Designing a minibinder against a HEPN domain protein

The target is a HEPN domain-containing protein from Actinomycetes, and the sequence used here may be just one domain of it. Its binding site is mostly helical, with a short acidic loop at one edge.

Target sequence: MTRRAARFVDRRSTIRKQLAEIDSIILLAGETDELVARGYLEQFAVVRLSGFIESSVGHMVHGYLEENAAYRVRSFGKRQTERLPSMSPENLEQLVSSFDSDWAATLTEYLARDENRQTLSNLIGARHALAHGSATNVSGSLLRQYHRVAESIVQLLEDMFLPLKKA

Starting binder, 81 residues long: YDDEYSEIAEELYELALKVIKKALKVKNGDGEEARALQIAIILAKMLLDGDDDSGFKEIEINLIRKIIKVLKKQVEKKAKK

All structures and outcomes below are computed predictions, and none has been tested by experiment.

At the start, the binder's second helix lies along target E21, I25 and L28, while its third helix covers target A37, Y40, L41, F44 and V47. The binder loop between them passes target R48 and S55. Mutations always refer to the binder. Each variant is built on the current lead, the best design so far, and compared with it.

1. S6R is predicted to be harmless, leaving binding about the same. Position 6 is in the binder's first helix, where neither serine nor the longer, positively charged arginine keeps a steady contact with the target. The starting design remains the lead.

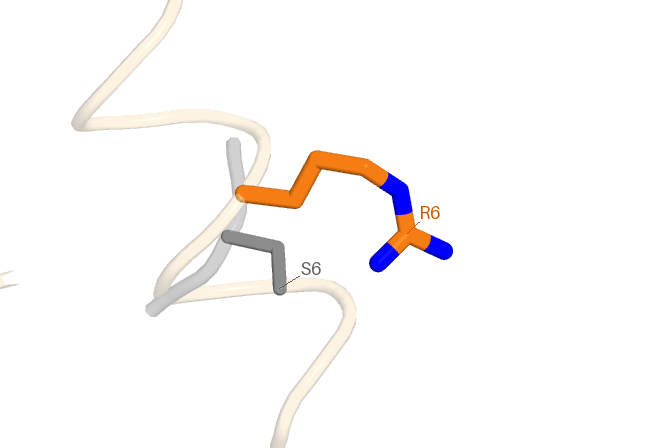
Close-up of S6R, with no target residue near enough to draw; in these close-ups the old side chain is gray, the new one orange and target residues blue. Only one of the repeated predictions is pictured each time, with dashes for its possible hydrogen bonds; a bond that most other predictions lack is treated as absent in the text.

2. With L43Q, D49N, F56S and E60K, predicted binding is much weaker. Binder E60 forms a salt bridge with target R48, whereas lysine sets a positive charge beside that arginine, a likely source of repulsion. Binder Q43 hydrogen-bonds to target R48 but gives up the leucine's contact with target I25, and N49 loses a salt bridge to target K17. In the binder loop, S56 trades the aromatic ring's contact with target R48 for a hydrogen bond to target R127. The new polar contacts apparently cannot offset the losses, and the variant is dropped.

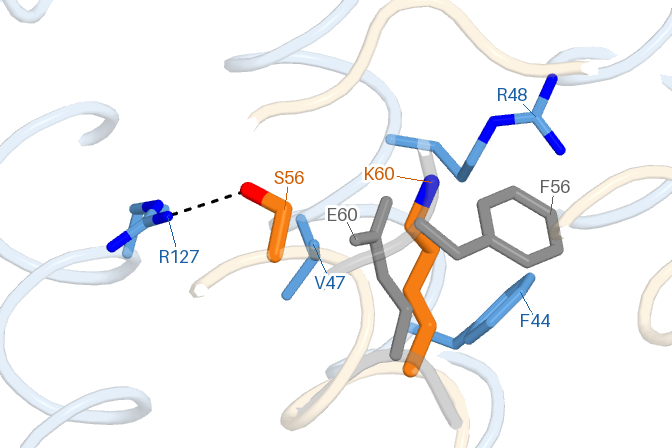
E60K and F56S with target F44, V47, R48 and R127.

3. L47I makes no appreciable difference to predicted binding. It exchanges one hydrophobic side chain for its isomer in the second helix, and neither has a lasting contact with the target. The lead keeps L47.

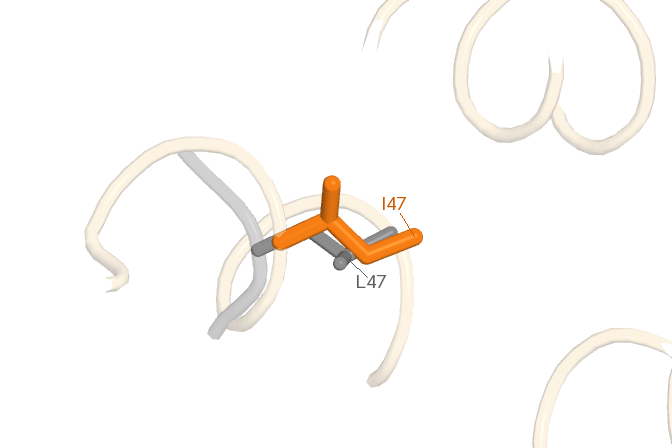
L47I, with no target residue close enough to be shown.

4. K45Y, F56W, L63I and I64F together are predicted to be very harmful. The variant cannot be placed reliably on the target, so only the old contacts offer clues. Binder K45 merely grazes target E21, but F56 rests on target R48, L63 on target Q43 and F44, and I64 on target F44. Larger rings at 56 and 64, or branching closer to the backbone at 63, may spoil this fit despite remaining hydrophobic. None is kept.

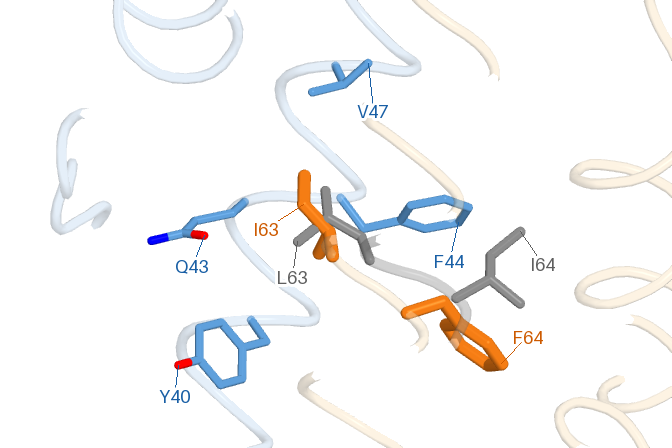
L63I and I64F beside target Y40, Q43, F44 and V47.

5. The combination of R35D, Q38L, M46F and L63I is expected to reduce affinity sharply, and its binding position is uncertain. In the lead, binder R35 forms a salt bridge with target D33 and a hydrogen bond to the backbone of target E31, so aspartate would bring negative charge to an acidic patch. Flexible M46 fits among target E21, I25, F44 and R48, where a rigid ring may not. The changes at Q38, against target L28, and at L63 could also contribute. The lead stands.

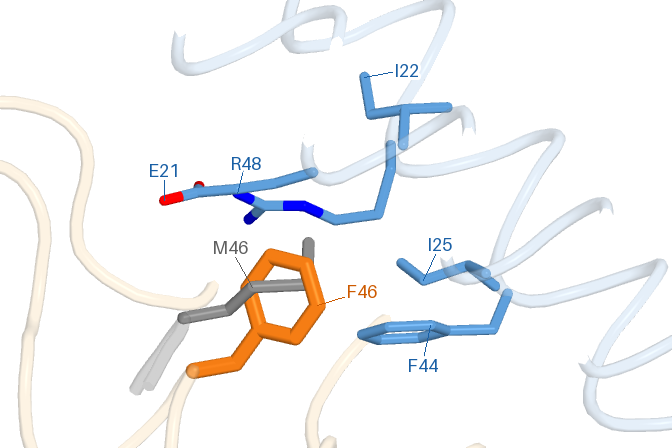
M46F among target E21, I22, I25, F44 and R48.

6. R35H, D49H, K57Y and V70Y give a far poorer predicted binder, with no dependable placement. Histidine is shorter than arginine and mostly neutral, so it is unlikely to preserve the salt bridge of binder R35 to target D33, or that of binder D49 to target K17. Binder V70 sits against target A37 and Y40, where tyrosine may be too large, while K57 only brushes target R127. These mutations are set aside.

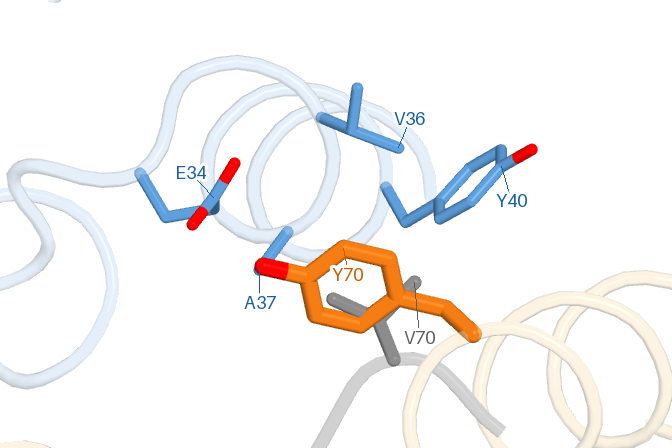
V70Y next to target E34, V36, A37 and Y40.

7. Predicted binding becomes much weaker with E32L, R35K, L43Y and E60A, and no trustworthy complex emerges. Removing binder E32 should relieve a like-charge approach to target D33, but alanine at 60 cannot form the salt bridge to target R48. Tyrosine may also crowd the place where binder L43 meets target I25 and F44. Lysine at 35 keeps the charge, though not arginine's hydrogen-bonding geometry. The starting design is still the lead.

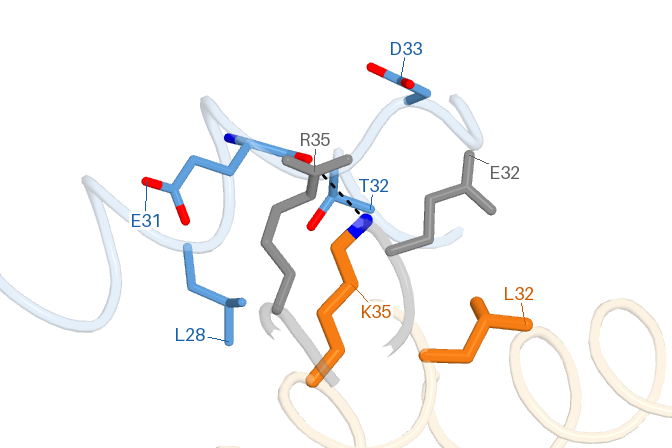
R35K and E32L with target L28, E31, T32 and D33.

8. G31K, K57S, E60D and Q74L are together predicted to strengthen binding. Binder D60 no longer reaches target V47, but keeps both the contact with target F44 and the salt bridge to target R48, suggesting that charge matters more than length here. L74 extends the third helix's contacts to target E34. Binder K31 has no steady partner, and S57 only skims target R127. Elsewhere, binder R35 gains a salt bridge to target E31, and binder E32 no longer sits so close to target D33. No single mutation can be credited, and all four enter the new lead.

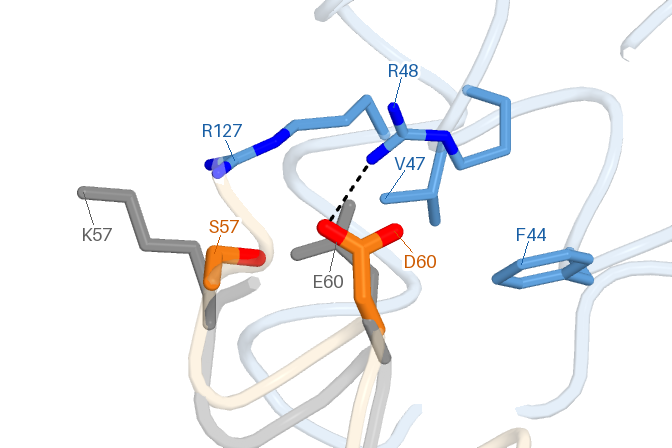
E60D and K57S near target F44, V47, R48 and R127.

9. The set I42L, D52G, D53W and I59V is expected to enhance affinity. In the current lead, binder D53 touches target H59, whereas tryptophan spreads its broad ring over target S55, G58, H59 and H62. This added surface is a plausible source of the gain, perhaps aided by the flexibility of G52, which makes no steady contact itself. Binder L42 retains target S24, I25 and L28, and V59 adds target L130 to its contacts with V47 and A131. Binder S57 now hydrogen-bonds to target R127. This variant becomes the lead.

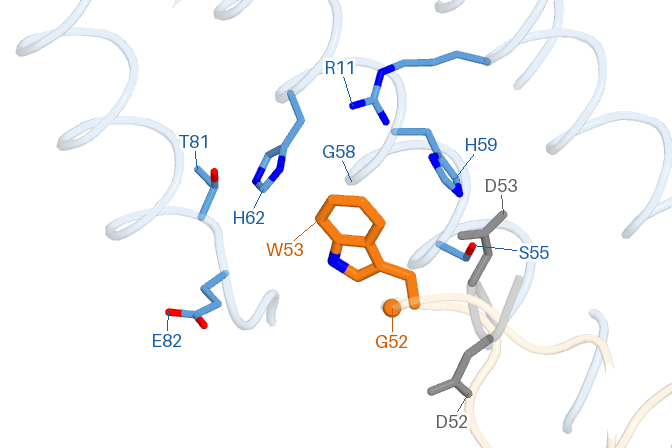
D53W and D52G, with the old binder laid onto the new pose, near target R11, S55, G58, H59, H62, T81 and E82.

10. K31R, L43K, D51G and I67V are predicted to weaken binding greatly, leaving the binder's position unresolved. Lysine puts a charge where binder L43 meets the nonpolar ring of target F44, and valine shortens the side chain that reaches target Y40 and L41. Either could undermine the hydrophobic center of the interface. Glycine also removes the side chain of binder D51, which hydrogen-bonds to target H59, while position 31 has no steady contact to lose. The lead is unchanged.

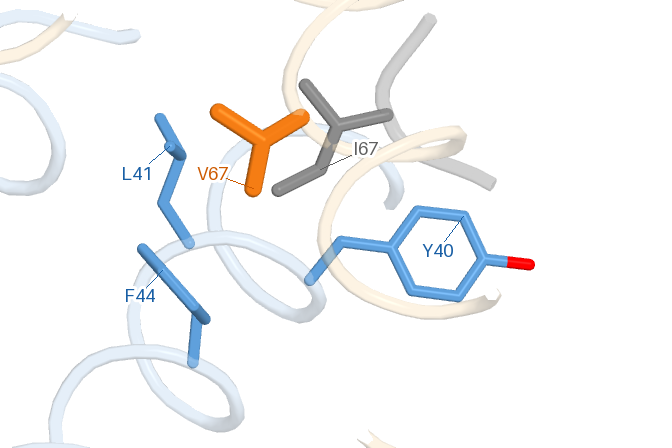
I67V with target Y40, L41 and F44.

11. With R35K, L42P, W53G and S57D, the design is a much poorer predicted binder. Binder K35 loses the arginine's contacts with target E31 and T32, and G53 gives up the whole surface covered by tryptophan. P42 keeps only target L28, and proline probably distorts the second helix, consistent with binder Q38 and M46 also losing contacts. Binder D57 gains a salt bridge to target R127, but this does not rescue the variant, which is discarded.

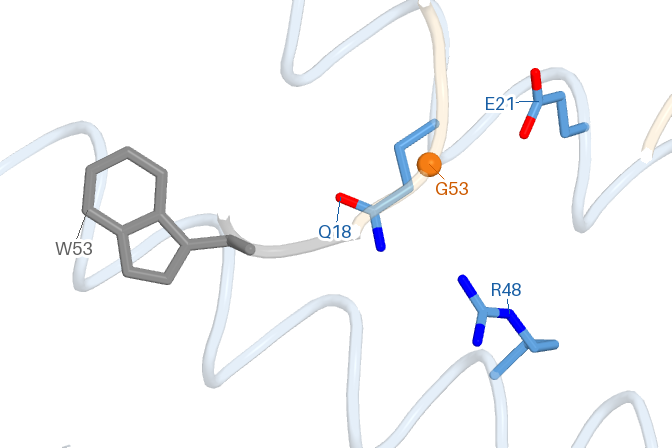
W53G, with the old binder laid onto the new pose, and target Q18, E21 and R48.

12. S54N, F56Y, L63W and I67R are expected to reduce affinity severely, and the model finds no convincing arrangement. Tryptophan may be too bulky for the spot binder L63 fills against target Q43 and F44, and arginine brings charge to the hydrophobic contact with target Y40 and L41. The loop mutations could also disturb the surroundings of target R48, which binder F56 touches and S54 engages through a backbone hydrogen bond. None is carried forward.

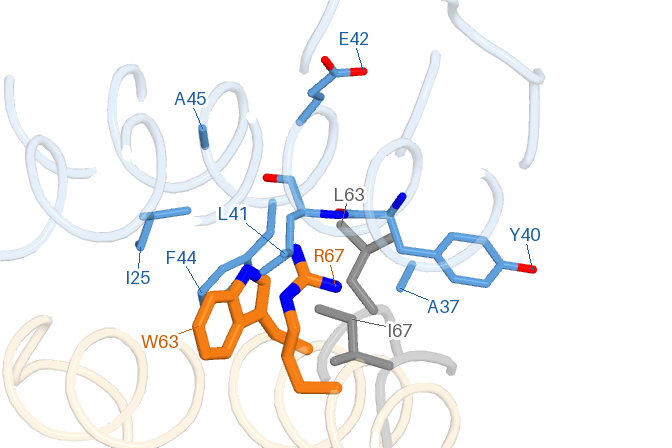
L63W and I67R, with the variant laid onto the earlier design's pose, among target I25, A37, Y40, L41, E42, F44 and A45.

13. S6R, E32D, I39T and D51G are predicted to be helpful as a group. Binder G51 trades the hydrogen bond to target H59 for a backbone hydrogen bond to target R48, perhaps because glycine lets the loop bend differently. The other contacts do not explain the gain: binder R6 has no steady partner, D32 lies near the like charge of target D33, and T39 only lightly touches target L28 and L41. Binder R35 and F56 also lose some contacts. D51G appears in variant 10 too, showing how a group's outcome can mislead about one member. All four join the lead.

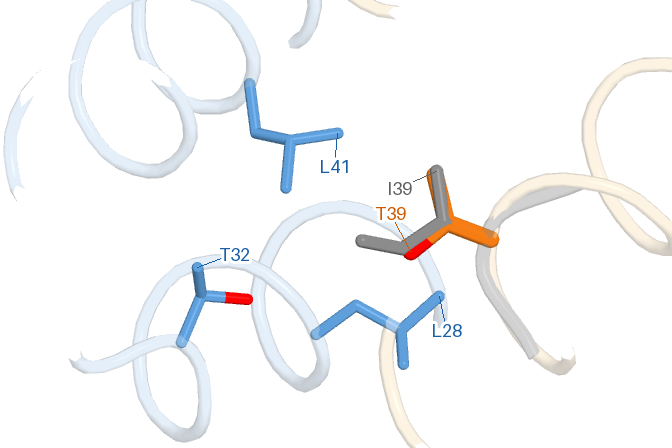
I39T beside target L28, T32 and L41.

14. Predicted binding is far weaker with L42E, V59I, L63I and L71E, and no reliable placement is found. Glutamate at 42 puts a charge against target S24 and I25, where both leucine and isoleucine are accommodated. Binder L71 has only a faint contact with target A37, and V59I restores a residue that earlier leads carry. L63I again accompanies a large predicted loss, which makes it suspect, although it is never tested alone. The lead stays as it is.

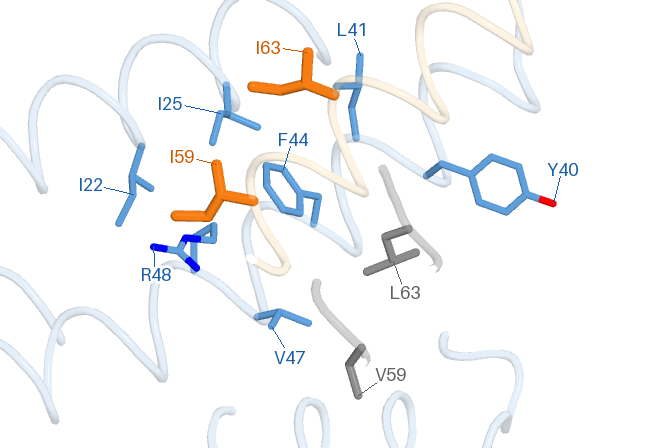
V59I and L63I, with the variant laid onto the earlier design's pose, near target I22, I25, Y40, L41, F44, V47 and R48.

15. E33V is predicted to strengthen binding. Neither side chain at this second-helix position makes steady contact with the target, so the effect is probably indirect. Binder T39 now rests against target L41, L42 against target L28, and I67 against target F44. Meanwhile, binder K31 loses a salt bridge to target D33, and F56 slips from target R48. The helices may settle more closely onto the hydrophobic surface, and shedding a negative charge near the target's acidic loop may also help. V33 is carried forward.

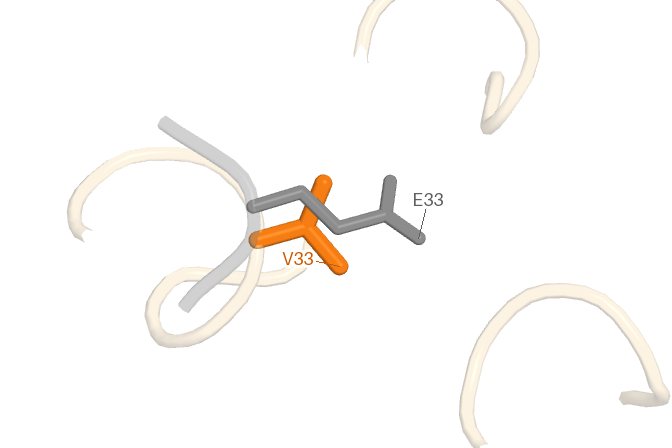
E33V, with no target residue within drawing range.

16. L42Y, F56E, D60K and L63M are predicted to be strongly harmful, with no well-defined complex. As in variant 2, lysine at 60 replaces the acidic partner of target R48, and glutamate at 56 evidently does not compensate. Tyrosine may overfill the space binder L42 occupies against target S24, I25 and L28, while methionine alters the fit against target Q43 and F44. The current lead is retained.

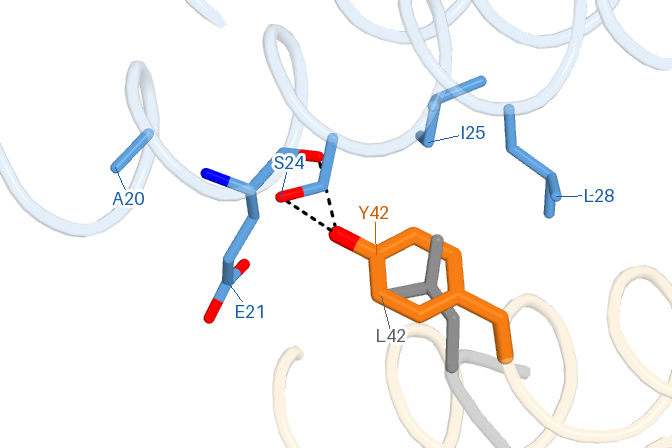
L42Y with target A20, E21, S24, I25 and L28.

17. K73P is expected to reduce affinity greatly. Neither residue holds a steady contact with the target, but position 73 lies in the third helix, between the contacting binder residues V70 and L74. Proline lacks the backbone hydrogen a helix needs and probably bends or frays it. Consistent with this, binder I67 loses target F44 and T39 loses target L41, although F56 regains target R48. The lead keeps K73.

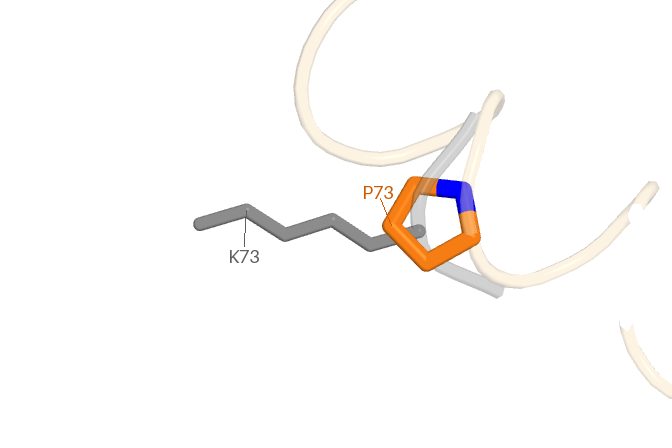
K73P, with no target residue near enough to appear.

The best design is variant 15, which combines the mutations of variants 8, 9, 13 and 15. Its predicted binding is much stronger than that of the starting design, and its interface is modelled with confidence.

Final sequence: YDDEYREIAEELYELALKVIKKALKVKNGDKDVARALQTAILLAKMLLDGGGWSGFSEVDINLIRKIIKVLKKLVEKKAKK

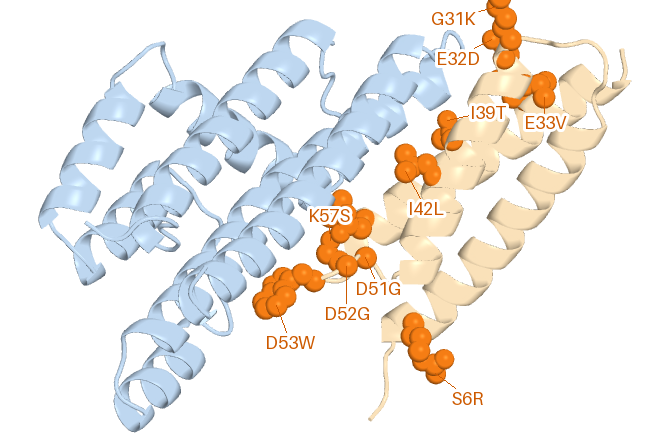
The whole final complex, with the target pale blue, the binder pale orange and side chains that differ from the start as orange spheres.

For this target, the predictions favor medium-sized hydrophobic side chains at the center of the interface. Binder L42 and M46 cover the area around target I25, and L43, L63, I64 and I67 surround target F44. Binder V59 meets target V47, L130 and A131, while V70 and L74 continue the contact toward target A37 and E34. Around this center, they favor an acidic residue at binder position 60 for target R48, and arginine at 35 for the acidic patch around target E31. The preferred binder loop has a broad aromatic side chain at 53, against target S55 and H59, and glycines at 51 and 55 that make backbone hydrogen bonds to target R48.

The predictions argue against positive charge at binder position 60, charges or bulky rings in the hydrophobic center, replacing binder L63 or F56, and proline in the contacting helices. Most of these preferences are inferred from grouped mutations and remain tentative. The isolated mutations at binder positions 33 and 73 add that a residue can change predicted binding without steadily touching the target.